# Editing an antibody Fv against a poppy SKP1 protein

The target is the SKP1 component POZ domain-containing protein of Papaver atlanticum.

Target (residues unprefixed): MSAAPAKMITLNSSDEESFVIEESIALQSKTLEHMITDKEIDENTIIYLTKYIRGNTLAKVIAYLNKHGEAEIGNEDKKIWGAQFMKFDVRTNTKLLFDMSMAAYFLNIKGLMDLKDKK

Starting Fv (heavy chain H:, light chain L:, each numbered sequentially): VH: EVQLVESGGGLVQPGGSLRLSCAASGFTFDYSYAHWVRQAPGKGLEWVGWIDTDDGETDYADSVKGRFTISADTSKNTAYLQMNSLRAEDTAVYYCARDDFGEEYWGQGTLVTVSS VL: DIQMTQSPSSLSASVGDRVTITCRASQDIIRFLAWYQQKPGKAPKLLIYSADKLYSGVPSRFSGSGSGTDFTLTISSLQPEDFATYYCQQDFNFPDTFGQGTKVEIK

In silico complex, binder last:
């Protein structure tokens, strides 16, 4: 028996690229959680991320959130994936690493901030 | 040691132009957000604008938009504030600041006076 | 633009007093609020970021609280070196705006 249809939200990056994700996935971001729970969001509502978060960065953030929203994957497996994600996809592009750092703080995504071992 | 040093301030007549520099040492600007913040004598702080020093994206306060331009030259490790069509209300100490969420550095400021 | 309103504009207090400064945003800024200290002739120094996080090297007598639109900076036991002007700043949306400042004077 399927649950009710997943509620989708649209995110718009600072350079105006659009991404559709499940609301449940977005709730891993404390910033998005605040925006969603304080507003009455429907399928026509777009959340605009007007500061810092470009589309190529947002795509990587969404990939992270989707992986960590998979209910059947244990926390240790998510940490291993996250570490490899940062090592191979993000850290080999220094600008993307910096941009991911700013996105992680702005969106308040604890797991992503933890992967950015900064002094 | 990380330092930011502003220079280029001085006295200029209304309608004139001036270019401020923010030279960085102890780090490279190639992965930084740089901000310009000003403070009129006896007044509070006012954000002027911002640049991503890698790709050149900028934004500005409405009070300076269209008149001021922020740029960066990573080969010289320096950010710039080009100020055109200066007005008396632009008189202030101008600070540059580096923002890297977890590390924040400010320069000492440079005074710009716009007066006849 | 998001307007930031500080209260009070100035205050006088004795060494050892608990001092509270408030900052109100004209719209919801979640937790994107910083507190700065500025002494005469010097650049501002970051004290608190993200509403309640203490910046490195800042004494633990400084603390921040609040979210949404109402924020507070607290100095739990005022020291002579805390004589300064304090500013709040939002960094939720451009332009990054500051409060008008609060001057703290030691009696």
């Amino acid at each position: 028996m399927s649950a009710a249809p997943a509620k989708m939200i649209t995110l718009n990056s600072s350079d105006e690229e659009s991404f559709v994700i499940e609301e449940s996935i977005a709730l891993q971001s404390k910033t998005l959680e605040h925006m969603i729970t304080d507003k009455e969001i429907d399928e026509n509502t777009i959340i605009y991320l007007t500061k810092y978060i470009r589309g190529n960065t947002l795509a990587k953030v969404i990939a992270y959130l989707n992986k960590h929203g998979e209910a059947e994957i244990g926390n240790e497996d998510k940490k291993i994936w996250g570490a490899q994600f940062m090592k191979f996809d993000v850290r080999t592009n220094t600008k993307l690493l910096f941009d991911m750092s700013m996105a992680a703080y702005f969106l308040n995504i604890k797991g992503l901030m933890d992967l950015k071992d900064k002094k | 040691e990380v330092q930011l040093v502003e220079s280029g301030g001085g006295l200029v007549q209304p309608g004139g132009s001036l270019r401020l520099s923010c030279a960085a040492s102890g780090f490279t600007f190639d992965y930084s957000y740089a901000h310009w913040v000003r403070q009129a004598p006896g007044k509070g702080l006012e954000w002027v604008g911002w640049i991503d020093t890698d790709d050149g994206e900028t934004d500005y306060a409405d009070s300076v938009k269209g008149r001021f331009t922020i740029s960066a030259d990573t080969s010289k490790n320096t950010a710039y504030l080009q100020m055109n069509s200066l007005r008396a209300e632009d008189t202030a100490v101008y600070y540059c600041a580096r923002d890297d969420f977890g590390e924040e550095y400010w320069g000492q400021g440079t005074l710009v006076t716009v007066s006849s | 633009d998001i307007q930031m309103t500080q209260s009070p504009s100035s205050l006088s207090a004795s060494v050892g007093d608990r001092v509270t400064i408030t900052c109100r945003a004209s719209q919801d800024i979640i937790r994107f609020l910083a507190w700065y200290q500025q002494k005469p002739g010097k650049a501002p120094k970051l004290l608190i970021y993200s509403a309640d996080k203490l910046y490195s090297g800042v004494p633990s007598r400084f603390s921040g609280s609040g979210s949404g639109t109402d924020f507070t900076l607290t100095i739990s036991s005022l020291q002579p070196e805390d004589f300064a002007t304090y500013y709040c700043q939002q960094d939720f949306n451009f332009p990054d705006t500051f409060g008008q400042g609060t001057k703290v004077e030691i009696k």

Every structure and every gain, loss or tie below is computed, not measured.

## Design 1

Up, down or flat: how does H:D54Y affect binding?

Prediction: Up. In CDR-H2, aspartate both packs against K95 and forms a salt bridge with it. Tyrosine keeps only the packing, while H:H35 gains a hydrogen bond to Y52. The ring may suit lysine's hydrocarbon stem, and H:D52 is still nearby to balance the charge. This becomes the running best.

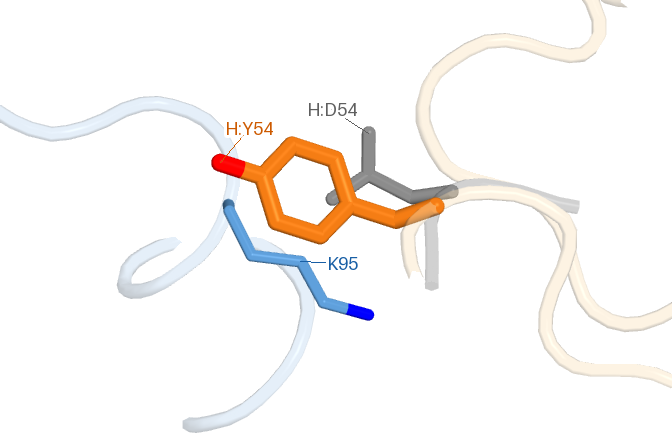
H:D54Y beside K95, with the old side chain gray, the new one orange and target residues blue. Only one of the repeated predictions is pictured each time, with dashes for its possible hydrogen bonds; only those that persist from model to model count as bonds in the text.

## Design 2

Would H:Y31I with L:N93A make the running best better or worse at binding?

Prediction: Neither. In CDR-H1, isoleucine covers T94, K95 and F98 as tyrosine does, suggesting that a ring is optional. In CDR-L3, alanine gives up asparagine's hydrogen bond to T50 and only grazes K51. The H:H35 bond to Y52 also goes. Neither edit is kept.

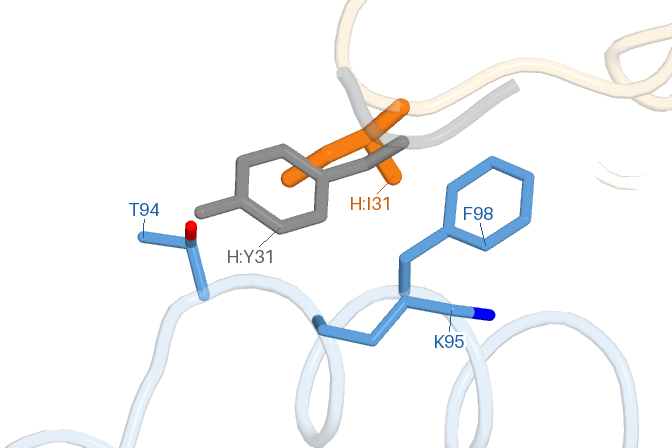
H:Y31I against T94, K95 and F98.

## Design 3

Does L:D28T make the association less stable?

Prediction: Yes, less stable. This CDR-L1 aspartate packs against and hydrogen-bonds to the target's H34, whereas threonine makes no lasting contact. Holding the histidine apparently outweighs any repulsion from nearby D38. Aspartate stays.

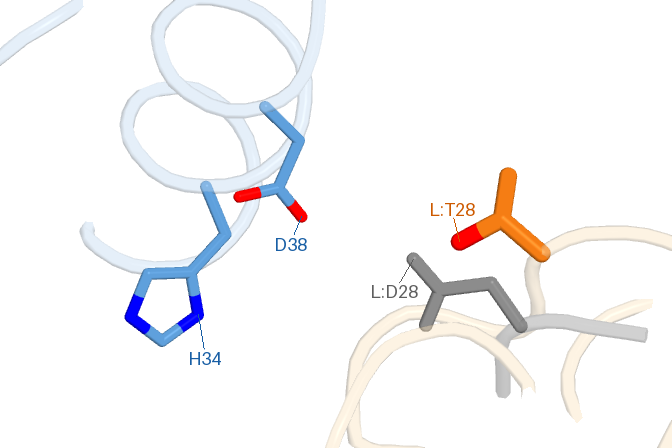
L:D28T near the target's H34 and D38.

## Design 4

Would swapping the running best for the H:W50L variant improve our hit?

Prediction: No, a setback. The CDR-H2 tryptophan rests against Y52, which the smaller leucine seems unable to reach. H:H35 also loses its bond to Y52, and new packing between L:Y49 and Y105 evidently does not compensate. Tryptophan stays.

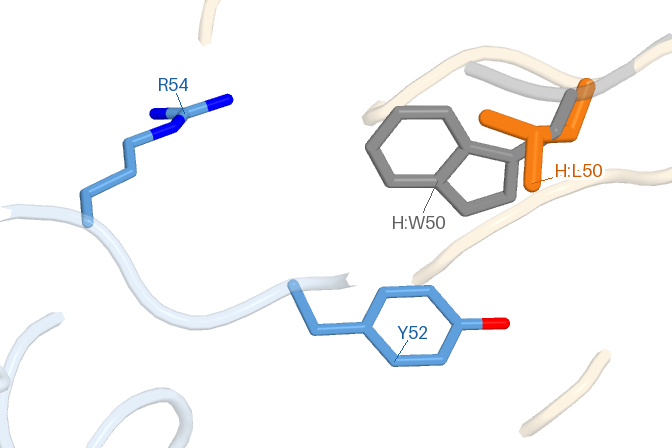
H:W50L near Y52 and R54.

## Design 5

Does H:F101K make this a weaker binder?

Prediction: No, binding is about the same. The CDR-H3 phenylalanine lies against S101, M102, Y105 and K116. Lysine retains S101 and Y105, perhaps through its long stem, and the lost contacts cost little in this design. The edit is not adopted.

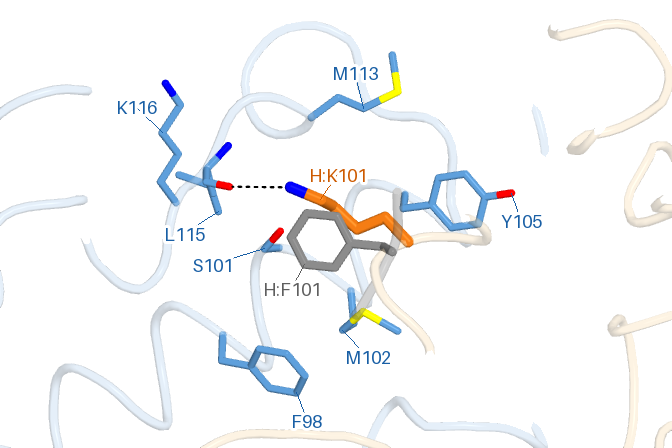
H:F101K among S101, M102, Y105 and K116.

## Design 6

Which way does binding move when H:Y31I and H:F101K are combined?

Prediction: It stays flat. Isoleucine again preserves the packing on T94, K95 and F98, and lysine again meets S101 and Y105 while losing M102 and K116. Removing both rings is tolerated here, but the running best stands.

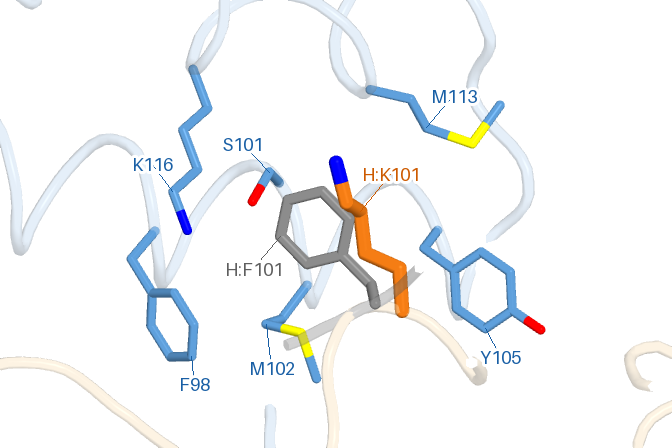
H:F101K in the double variant, near S101, M102 and Y105.

## Design 7

Hypothetically, would H:E57F make binding worse or better?

Prediction: Better. This CDR-H2 glutamate packs against R54 and forms a salt bridge with it. Phenylalanine gives up the bridge but lies against both R54 and D15, plausibly because a flat ring suits arginine's flat, charged tip. Elsewhere, H:H35 gains packing on Y52, L:I30 on T31, and L:F94 adds a backbone hydrogen bond to T50. The edit joins the running best.

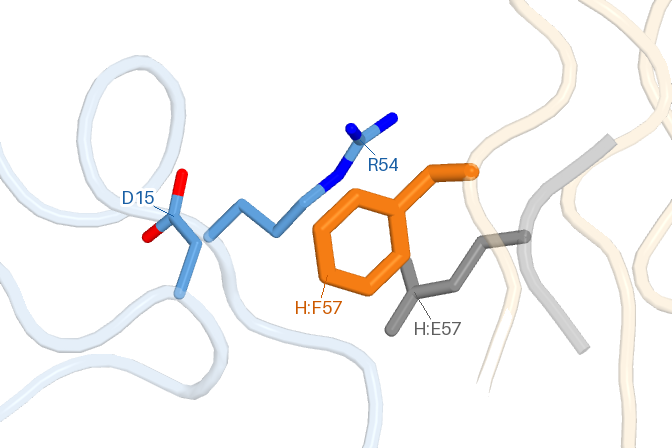
H:E57F beside D15 and R54.

## Design 8

Is the complex less stable with H:F101E?

Prediction: No, stability is about the same. Phenylalanine here packs against F98, S101, M102 and K116. Glutamate instead hydrogen-bonds to S101, meets Y105 through packing and a backbone hydrogen bond, and forms a salt bridge with K116. These gains may be offset by the lost hydrophobic cover and by light-chain contacts lost at T50, Y105 and F106. Phenylalanine stays.

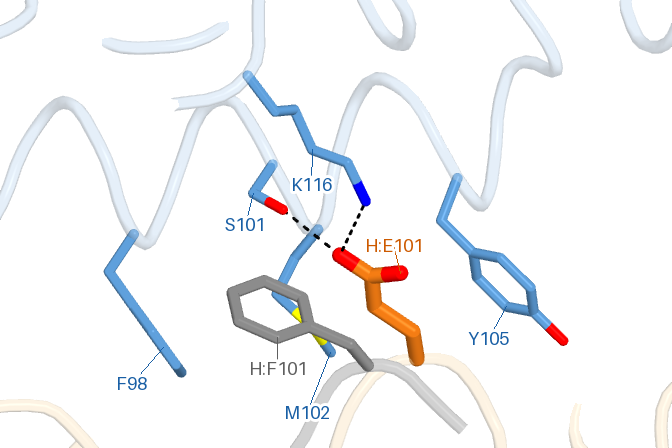
H:F101E among F98, S101, M102, Y105 and K116.

## Design 9

Would moving to the L:F32T variant improve our hit?

Prediction: No, it is a step back. The CDR-L1 ring packs against F106, while threonine has no stable contact. L:F92 loses F106 too, suggesting that the two rings work as a cluster. A new salt bridge from L:D91 to K51 does not rescue the edit, which is dropped.

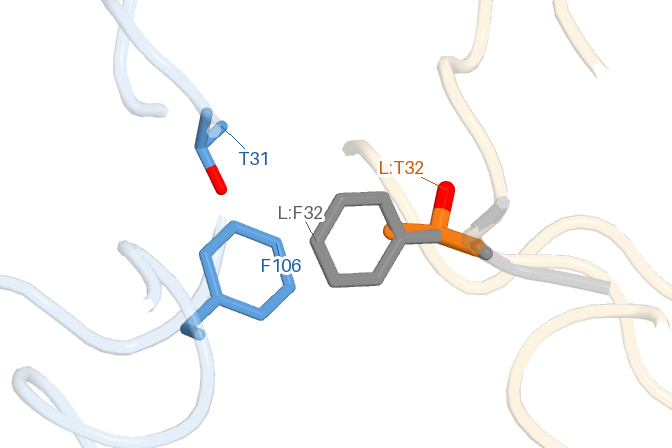
L:F32T near T31 and F106.

## Design 10

Do H:Y54R and L:D91R together weaken binding?

Prediction: Yes, it is weaker. H:R54 still packs against K95, which gains a salt bridge from H:D55. In CDR-L3, L:D91 only brushes K51 and F106, whereas L:R91 makes a backbone hydrogen bond to K51. However, H:H35 lets go of Y52, and H:Y33 loses its hydrogen bond to the target's D99. Placing arginines beside lysines may be costly, but neither edit can be blamed individually. Both are discarded.

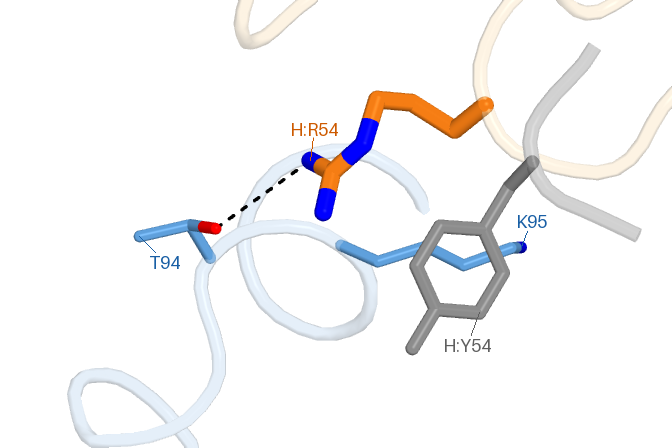
H:Y54R beside T94 and K95.

## Design 11

Does L:F92I send binding up, down or nowhere?

Prediction: Essentially nowhere. The CDR-L3 phenylalanine packs against M35 and F106. Isoleucine only skims those residues and K51, and L:I30 loses T31. The contacts do not explain why this costs so little. The running best is unchanged.

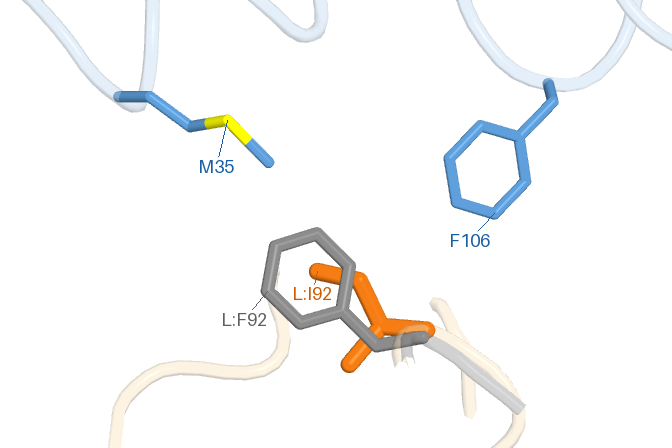
L:F92I near M35 and F106.

## Design 12

Would L:N93A with L:D96Y make binding worse or better?

Prediction: Better. Both sit in CDR-L3. Alanine loses the hydrogen bond to T50, keeping only a glancing contact. Tyrosine replaces a salt bridge to K51 with packing, and L:D91 takes over the bridge. K51 thus gets both a ring and a counter-charge, which may explain the gain, although neither edit is tested alone. Both join the running best.

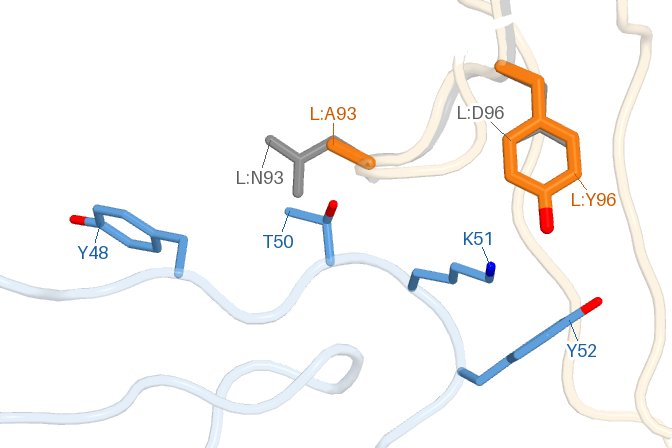
L:D96Y and L:N93A around T50, K51 and Y52.

## Design 13

Does H:T28D destabilize the association?

Prediction: Yes, it becomes less stable. Neither residue at this CDR-H1 position keeps contact with the target, so direct contacts offer no explanation. The effect may be indirect: H:F101 gains packing on F98, but H:H35 and H:D99 lose their hydrogen bonds to Y52, and H:H35 its packing too. Threonine stays.

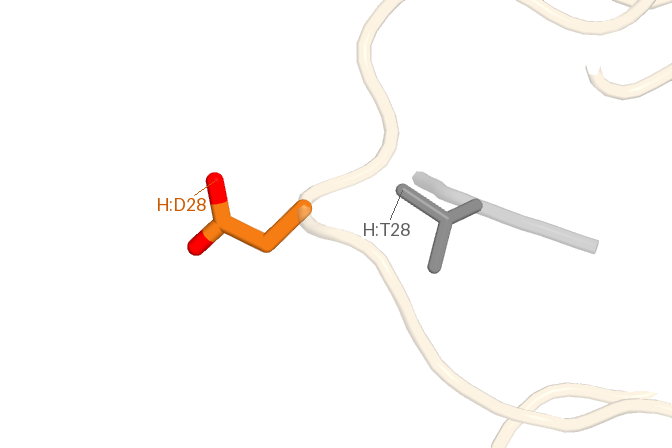
H:T28D, with the old binder laid onto the new pose and no target residue close enough to draw.

## Design 14

Would adding H:F101K to the current running best improve our hit?

Prediction: No, a large setback. Phenylalanine packs against S101, M102, Y105 and K116, but with lysine the complex cannot be placed reliably, leaving no contacts to interpret. The same edit is neutral in Design 5, before H:E57F, L:N93A and L:D96Y, so tolerance appears to depend on the rest of the binder. Phenylalanine stays.

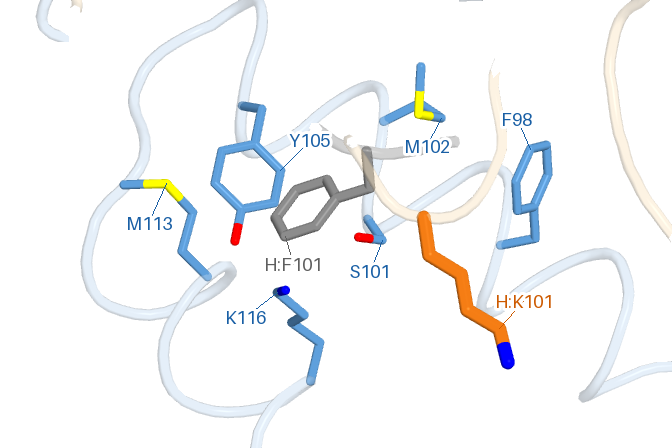
H:F101K near S101, M102, Y105 and K116.

## Design 15

Does L:F94L make this a weaker binder?

Prediction: Yes, much weaker. The CDR-L3 ring spans T50, K51 and Y52. Leucine keeps the backbone hydrogen bond to T50 but packs only against K51, and L:S50 loses its hydrogen bond to Y105. This target loop seems to need a broad ring rather than just a hydrophobic group. The edit is dropped.

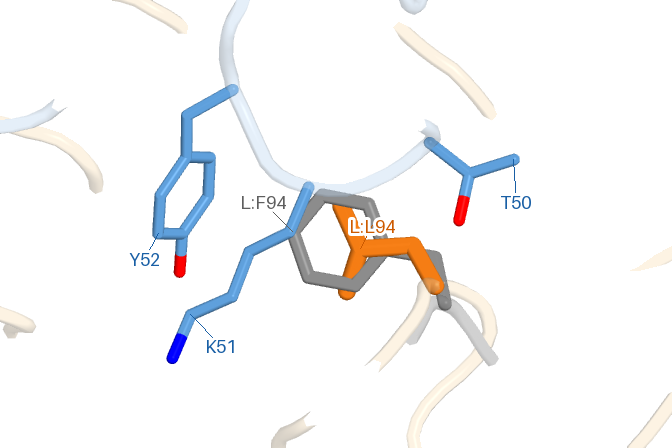
L:F94L against T50, K51 and Y52.

## What the predictions favor

The best overall is Design 12, carrying H:D54Y, H:E57F, L:N93A and L:D96Y. It has a confidently modelled interface and is predicted to bind far better than the start.

Final sequence: VH: EVQLVESGGGLVQPGGSLRLSCAASGFTFDYSYAHWVRQAPGKGLEWVGWIDTYDGFTDYADSVKGRFTISADTSKNTAYLQMNSLRAEDTAVYYCARDDFGEEYWGQGTLVTVSS VL: DIQMTQSPSSLSASVGDRVTITCRASQDIIRFLAWYQQKPGKAPKLLIYSADKLYSGVPSRFSGSGSGTDFTLTISSLQPEDFATYYCQQDFAFPYTFGQGTKVEIK

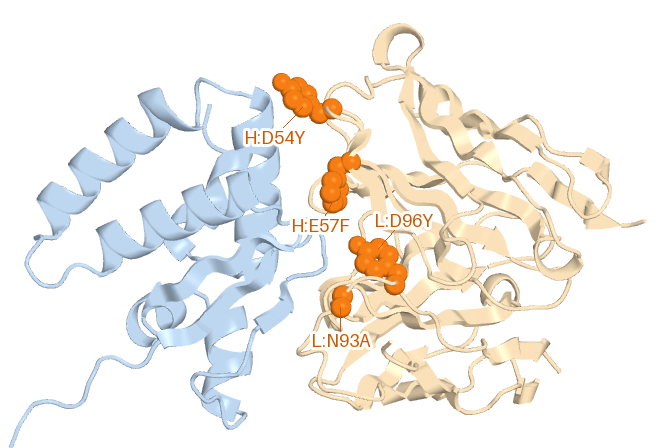
The final complex, with the target pale blue, the binder pale orange and the changed side chains as orange spheres.

The predictions favor aromatic rings against the target's basic residues, with an acid alongside: H:Y54 and H:D52 at K95, H:F57 and H:D55 at R54, and L:Y96 and L:D91 at K51. They also favor large rings at H:W50 and L:F94 around Y52, a ring at L:F32 against F106, and the hydrogen-bonding L:D28 at the target's H34.

H:Y31 and L:F92 tolerate isoleucine in the designs tested. H:F101 accepts charged replacements in earlier designs, but phenylalanine is the safer choice. The changes to avoid are shrinking H:W50, L:F32 or L:F94, putting threonine at L:28 or aspartate at H:28, pairing arginines at H:54 and L:91, and placing lysine at H:101 in the final design.